The target is a phage tail assembly protein from Enterobacterales.

Target sequence: MATVINDLAFLDSLESSFTLNLIKPLSSVDGKETFNSLVIKEPCFSQIEQFYDEQSKNGNMSAMGLLISLLSDPFIPQNIIKSMNYRDYRKAEKYLLDFLRYPPSFGGTQ

Starting binder sequence: GNLDLADYLPEDAEREAIYGLSGVVYNFLRDLRARRARGAEALIERALAKIAQILRDAGATEEQVARFVEMYRQYLEAHVEIVRAQ

Co-folded model of the target and the binder:
Amino acid sequence: MATVINDLAFLDSLESSFTLNLIKPLSSVDGKETFNSLVIKEPCFSQIEQFYDEQSKNGNMSAMGLLISLLSDPFIPQNIIKSMNYRDYRKAEKYLLDFLRYPPSFGGTQ
Amino acid sequence: GNLDLADYLPEDAEREAIYGLSGVVYNFLRDLRARRARGAEALIERALAKIAQILRDAGATEEQVARFVEMYRQYLEAHVEIVRAQ
Repeated sequence: MATVINDLAFLDSLESSFTLNLIKPLSSVDGKETFNSLVIKEPCFSQIEQFYDEQSKNGNMSAMGLLISLLSDPFIPQNIIKSMNYRDYRKAEKYLLDFLRYPPSFGGTQ
Repeated sequence: GNLDLADYLPEDAEREAIYGLSGVVYNFLRDLRARRARGAEALIERALAKIAQILRDAGATEEQVARFVEMYRQYLEAHVEIVRAQ
């Protein structure tokens, strides 16, 4: 009971989106647009299912790259996500890992 | 809830443990719901064994492993109760 209450407070504290100012700009697939920032949105349930399916098949980084791709606004395909500056990737990863915690407050930045 | 893995592990080990632990719990919950909690005790013990090994691989001491495993046991058992009530 107490654990459930703490979990709800933690989940309610999470930001619904994260604006990432890119060290290395990303280009659209056709090369006609360049993005200096992305908005990473909180995942829905089906996107989390895709994350876990990818994790089981191809490992943690492939799964996180897929999740970032699914949640990017503007949409960035996974193959282009793989070209991110690694510090940009780690910032996106940090935001999204909070949605993957079980229990939600575990491993804790609160 | 007072146990925080970051208090016991370096940041890189903590990150890798989060990936592993989240996967084990996700699979437990999916399997639990698919079975409508049938055989929940066996599912709990299998999940806890995996959780313990992930924590050991991340560098947790046996004392830390025991404390985290007990927290996870309570957490998994709470979810069994929720599924059984449905």

Every structure described here, like every gain, loss or tie in binding, is a computational estimate rather than a measurement.

## Step 1: E16N and I18L

In the binder's first helix, Glu16 hydrogen-bonds to target Asn60, and Ile18 rests against target Arg101. Predicted binding with E16N and I18L holds about level, so the starting design remains the current lead. The shorter Asn16 finds no lasting partner, while Leu18 touches both Arg101 and Leu97 of the target. Either the hydrogen bond is worth little, or the added packing offsets its loss.

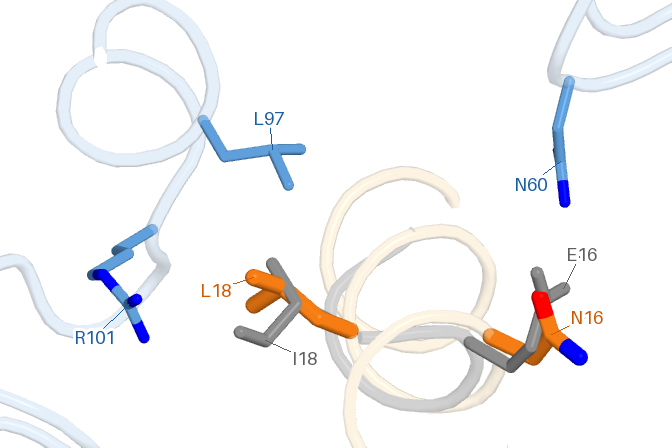
Binder mutations I18L and E16N, with old side chains in gray, new ones in orange, and target Asn60, Leu97 and Arg101 in blue. These views use one predicted model apiece and draw its polar contacts as dashes; some don't hold up in repeat predictions, and the text doesn't count them.

## Step 2: Y19F and Y75Q

Binder Tyr19 lies among target Phe51, Asn60, Met64, Glu93 and Leu97, with a hydrogen bond to Glu93 and a backbone hydrogen bond to Gln55. Tyr75, in the binder's third helix, covers target Tyr102 and Pro103. Once Y19F and Y75Q are in the sequence, affinity is expected to be lower. The variant cannot be placed reliably, so its contacts are unknown. Losing the hydroxyl at position 19, the ring at position 75, or both could account for the decline.

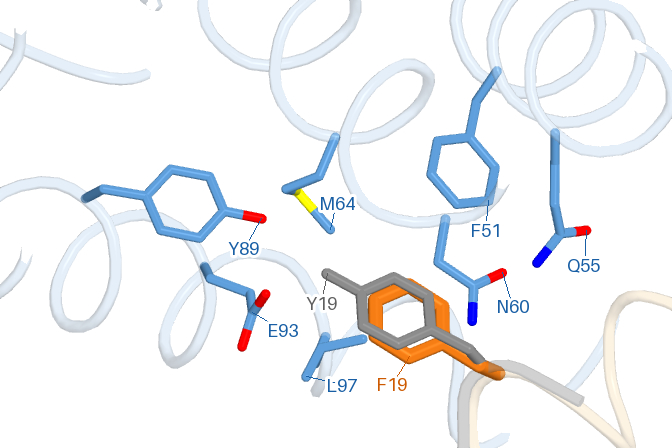
Binder mutation Y19F among target Phe51, Met64, Glu93 and Leu97.

## Step 3: E11M and Y75F

Glu11, early in the binder's first helix, only grazes target Arg90, while binder Tyr75 lies on target Tyr102 and Pro103. With E11M and Y75F applied, modelled binding is reduced. Met11 makes no stable contact, and Phe75 retains only target Tyr102. The binder also shifts: its Ile18 reaches target Leu100, but its Met71 and Tyr72 leave target Phe106. A looser fit between the third helix and the target loop may be the cost, though either mutation could cause it.

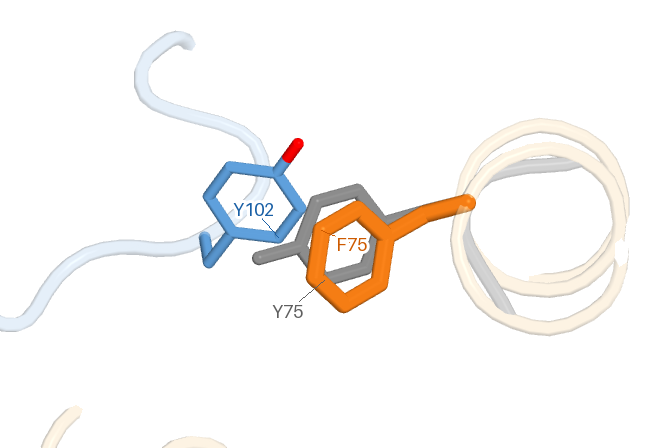
Binder mutation Y75F beside target Tyr102, with the old binder superimposed on the new pose.

## Step 4: D4L and I18K

Asp4, in the binder's opening loop, brushes target Gly107 and Gly108, and binder Ile18 leans on target Arg101. Computed binding with D4L and I18K worsens sharply, and no dependable arrangement of the complex emerges. Lysine would put a positive charge beside the arginine in place of a nonpolar contact. Repulsion is therefore a plausible cause, although the loop mutation may contribute.

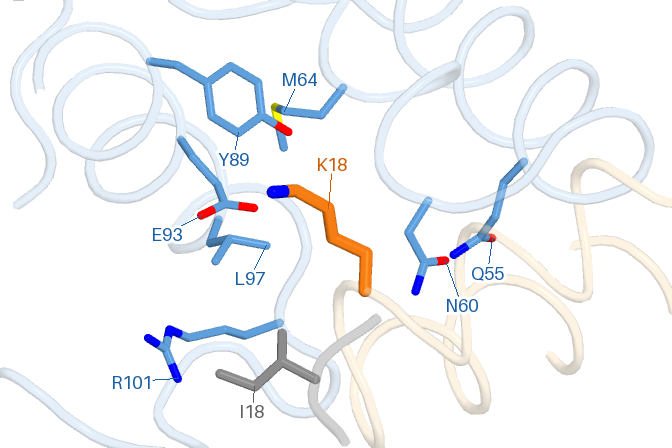
Binder mutation I18K, overlaid on the earlier pose, with target Glu93, Leu97 and Arg101.

## Step 5: Y19R and S22I

Binder Tyr19 fills the site lined by target Phe51, Met64 and Leu97. One turn along the helix, Ser22 sits against target Tyr52 and Leu100. Once Y19R and S22I are present, predicted affinity is much lower, and the binding geometry is uncertain. A flexible, charged arginine is probably a poor substitute for a ring in this partly nonpolar site, and a branched isoleucine may crowd the space that serine occupies.

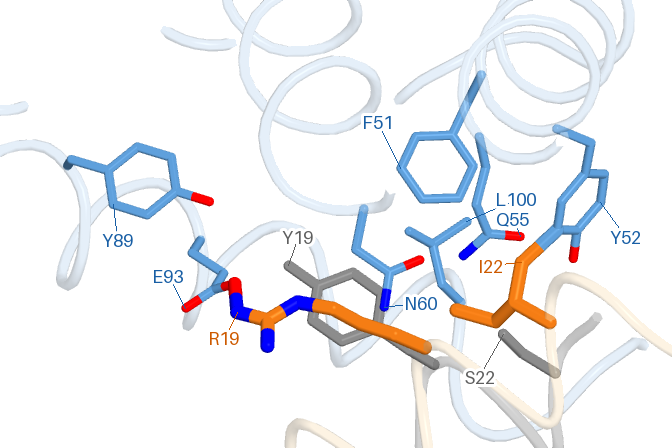
Binder mutations Y19R and S22I with target Phe51, Tyr52, Glu93 and Leu100.

## Step 6: G23Q and Y26I

Further along the binder's first helix, Gly23 lies just within reach of target Tyr52 and Gln55, and binder Tyr26 packs against that same Tyr52. With G23Q and Y26I applied, binding is predicted to be reduced. Gln23 merely skims target Gln55 and Ser56. Ile26 still meets target Tyr52, but binder Ser22 loses touch with target Leu100. The glutamine seems to add little, and isoleucine may match the target's ring less well than an aromatic side chain does.

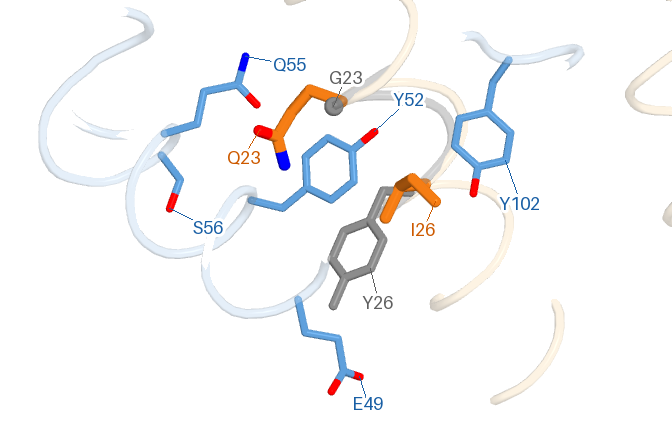
Binder mutations Y26I and G23Q near target Tyr52, Gln55 and Ser56.

## Step 7: D4E and S22A

Binder Asp4 has only glancing contact with target Gly107 and Gly108, whereas binder Ser22 is tucked against target Tyr52 and Leu100. Modelled binding with D4E and S22A worsens, leaving no trustworthy structure to inspect. Alanine is too small for crowding to be a likely explanation, which hints that the serine hydroxyl matters. The longer acid at position 4 cannot be excluded as a cause.

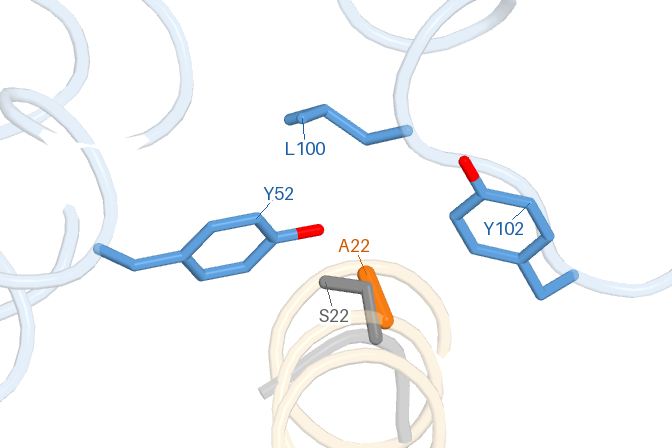
Binder mutation S22A with target Tyr52, Leu100 and Tyr102.

## Step 8: R15A and Y26F

Arg15, in the binder's first helix, lies along target Glu93 and Leu97, close to the like charge of target Arg90. Binder Tyr26 contacts target Tyr52. Once R15A and Y26F are in the sequence, computed affinity is lower, and the new contacts are unresolved. Any relief from repulsion appears to be outweighed by the loss of the arginine's packing, the tyrosine's hydroxyl, or both.

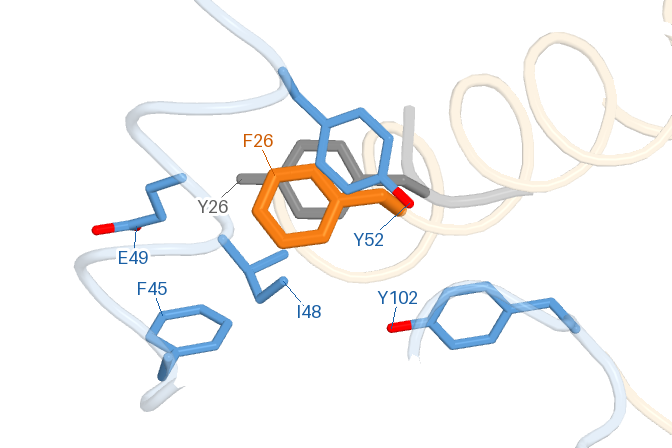
Binder mutation Y26F near target Glu49, Tyr52 and Tyr102.

## Step 9: D4N and S22M

Binder Asp4 sits at the fringe of the interface by target Gly107 and Gly108, and binder Ser22 adjoins target Tyr52 and Leu100. With D4N and S22M applied, binding is expected to be weaker. The model does not settle on a convincing placement. Methionine is longer than serine and has no hydroxyl, so it may fit poorly despite its flexibility. The effect of removing the charge at position 4 cannot be separated from this.

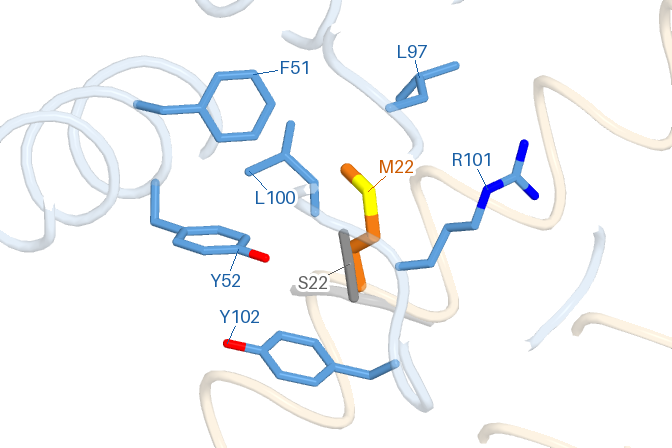
Binder mutation S22M among target Phe51, Tyr52, Leu100 and Tyr102.

## Step 10: Y19N and F68L

Binder Tyr19 spans the site from target Phe51 and Met64 to Glu93 and Leu97, while Phe68, in the binder's third helix, meets target Phe106. Predicted binding with Y19N and F68L worsens greatly, and the complex is poorly defined. Both mutations replace a ring with something smaller. Asparagine in particular seems unlikely to reproduce the tyrosine's combination of nonpolar surface and hydrogen-bonding reach.

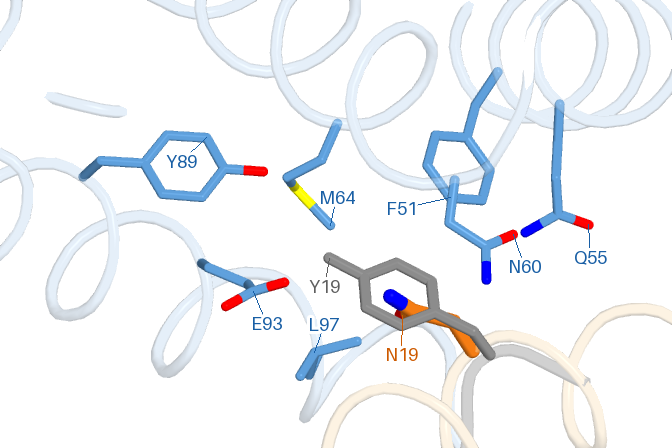
Binder mutation Y19N with target Phe51, Asn60, Met64, Glu93 and Leu97.

## Step 11: A49P and I82A

Ala49 belongs to the binder's second helix and Ile82 to its third, and neither has a persistent contact with the target. Once A49P and I82A are in the sequence, predicted affinity is higher, and this variant becomes the current lead.

The new residues do not engage the target either, but contacts change elsewhere. Binder Ser22 exchanges simple packing for hydrogen bonds to target Tyr52 and the backbone of target Leu100, while binder Tyr72 loses its packing against target Tyr102. A subtle adjustment of the helices may position the serine better. The contacts do not reveal how that would happen or which mutation is responsible.

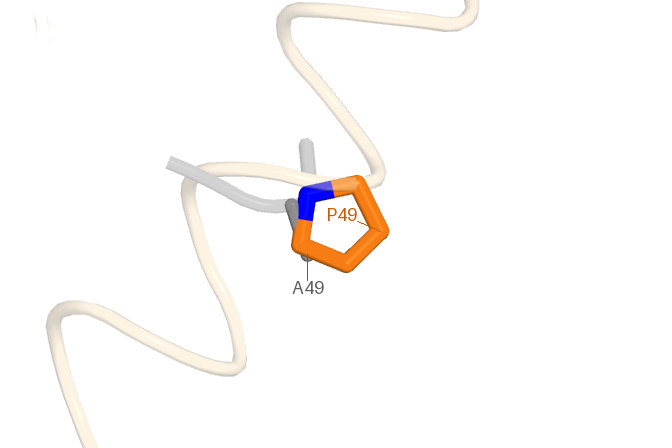
Binder mutation A49P, with no target residue near enough to be shown.

## Step 12: I18L and L21I

In the first helix of the current lead, Ile18 touches target Arg101 and Leu21 touches target Phe106. With I18L and L21I applied, computed binding is enhanced, and both join A49P and I82A in the current lead.

Leu18 stays on target Arg101, while Ile21 leaves target Phe106 and only grazes target Tyr102. Binder Asn2 gains packing against target Pro103. Meanwhile, binder Asp12 loses its salt bridge to target Arg90, and binder Tyr72 parts from target Phe106. This mixed exchange does not clearly explain the gain. I18L was also part of the neutral pair in step 1, so its own contribution remains uncertain.

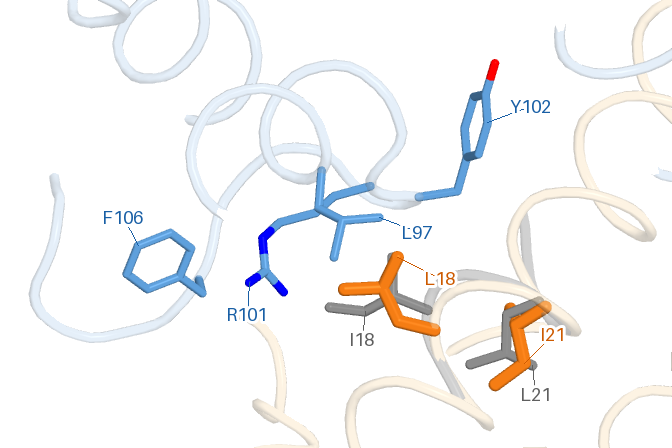
Binder mutations I18L and L21I with target Leu97, Arg101, Tyr102 and Phe106.

## Step 13: N2S and Y26E

Asn2, in the binder's opening loop, rests on target Pro103 and hydrogen-bonds to target Ser105. Binder Tyr26 lies against target Tyr52. Modelled binding with N2S and Y26E falls steeply, and no reliable contacts can be assigned. Serine may be too short to do the asparagine's job, and glutamate offers a charge where the target presents an aromatic surface.

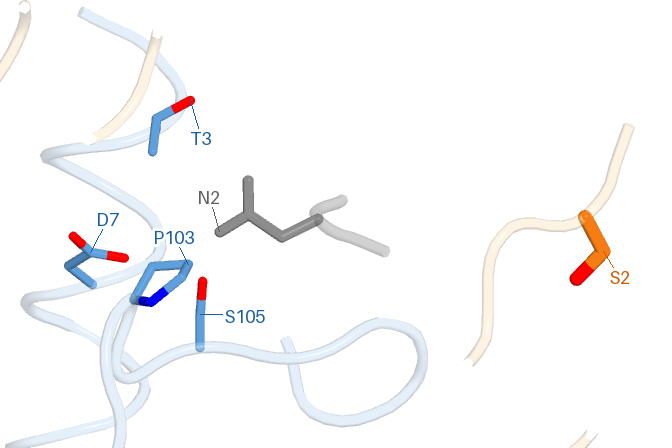
Binder mutation N2S, overlaid on the earlier pose, near target Pro103 and Ser105.

## Step 14: G23V and Y75L

Binder Gly23 lightly touches target Tyr52 and Gln55, and binder Tyr75 packs across target Tyr102 and Pro103. Once G23V and Y75L are present, expected affinity is far lower, and the binder's position is in doubt. Valine may add bulk where there is little room. Leucine, like glutamine and phenylalanine before it, lacks the pairing of ring and hydroxyl that position 75 may need.

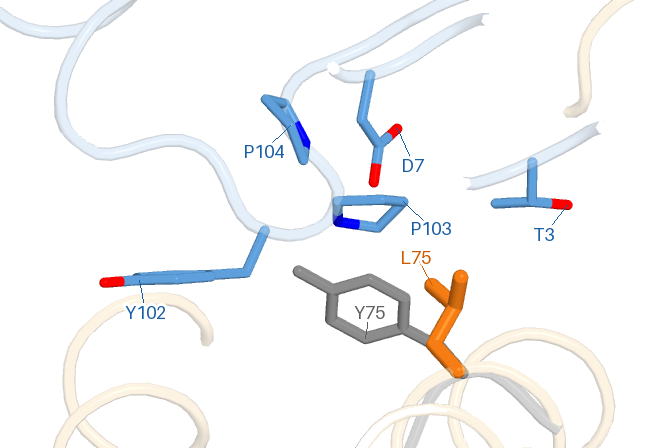
Binder mutation Y75L, overlaid on the earlier pose, with target Tyr102, Pro103 and Pro104.

## Step 15: E14M and L18F

Glu14 and Leu18, a turn apart on the binder's first helix, both engage target Arg101, one through a salt bridge and the other through packing. With E14M and L18F applied, predicted binding is reduced. Met14 has no lasting contact, and Phe18 meets target Phe106 instead. Binder Asn2 also releases target Pro103 and Ser105. The new aromatic contact probably does not make up for these losses along the target loop.

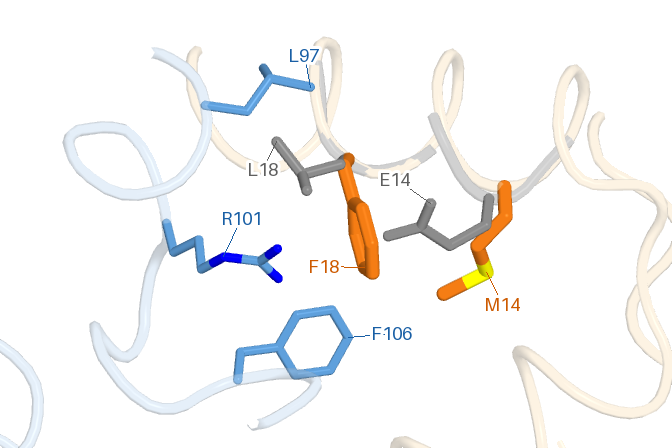
Binder mutations L18F and E14M with target Leu97, Arg101 and Phe106.

## Step 16: N2Y and S22Y

Binder Asn2 contacts target Pro103 and Ser105, while binder Ser22 hydrogen-bonds to target Tyr52 and the backbone of target Leu100. Once N2Y and S22Y are in the sequence, computed affinity is much lower, and no credible bound geometry results. Tyrosine keeps a hydroxyl at position 22 but carries it on a bulky ring, probably too far out to make the same bonds. The ring at position 2 may also interfere.

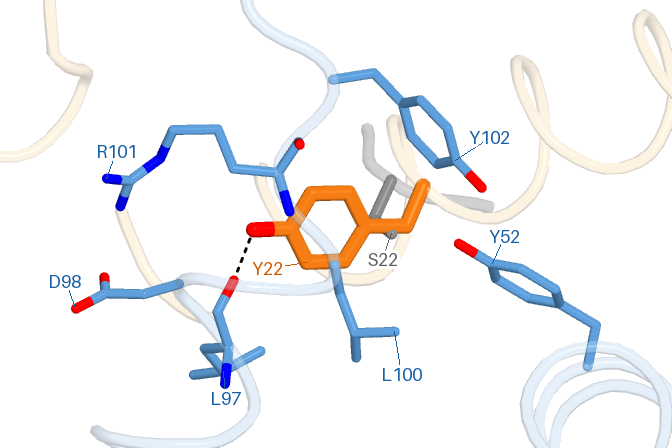
Binder mutation S22Y among target Tyr52, Leu100, Arg101 and Tyr102.

## The resulting design

The best design overall is the lead from step 12. It carries I18L, L21I, A49P and I82A, has a confidently modelled interface, and is predicted to bind far better than the starting design.

Final binder sequence: GNLDLADYLPEDAEREALYGISGVVYNFLRDLRARRARGAEALIERALPKIAQILRDAGATEEQVARFVEMYRQYLEAHVEAVRAQ

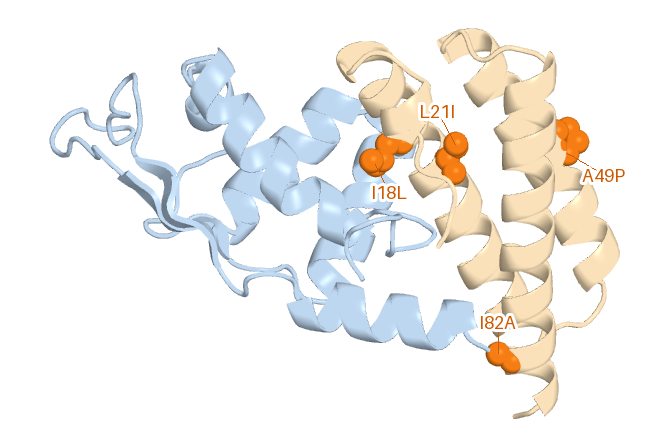
The whole final complex, with the target in pale blue, the binder in pale orange, and the side chains that differ from the start as orange spheres.

## What the target asks of a binder

Because mutations come in pairs throughout, the preferences of single positions are inferences. The predictions favor a first helix anchored by Tyr19, whose ring packs among target Phe51, Met64 and Leu97 and whose hydroxyl can bond to target Glu93. They also favor a small hydrogen-bonding serine at binder position 22, facing target Tyr52 and the Leu100 backbone, and a tyrosine at position 26 against target Tyr52.

Along the target loop, the favored binder meets Arg101 with an acid at position 14 and leucine or isoleucine at position 18. Its Val25, Leu29, Met71, Tyr72 and Tyr75 supply nonpolar and aromatic surface for target Tyr102 and Pro103, and its Asn2 hydrogen-bonds to target Ser105. Binder Glu11 and Arg15 add salt bridges to target Arg90 and Glu93, respectively. Some packing on target Phe106 can be given up, and positions outside the interface are worth varying.

The predictions disfavor variants that replace binder Tyr19, Tyr26 or Tyr75, even with phenylalanine, or that enlarge Ser22 or remove its hydroxyl. They likewise disfavor those that put lysine or phenylalanine at position 18, replace Asn2, or strip the charged side chains from positions 14 and 15.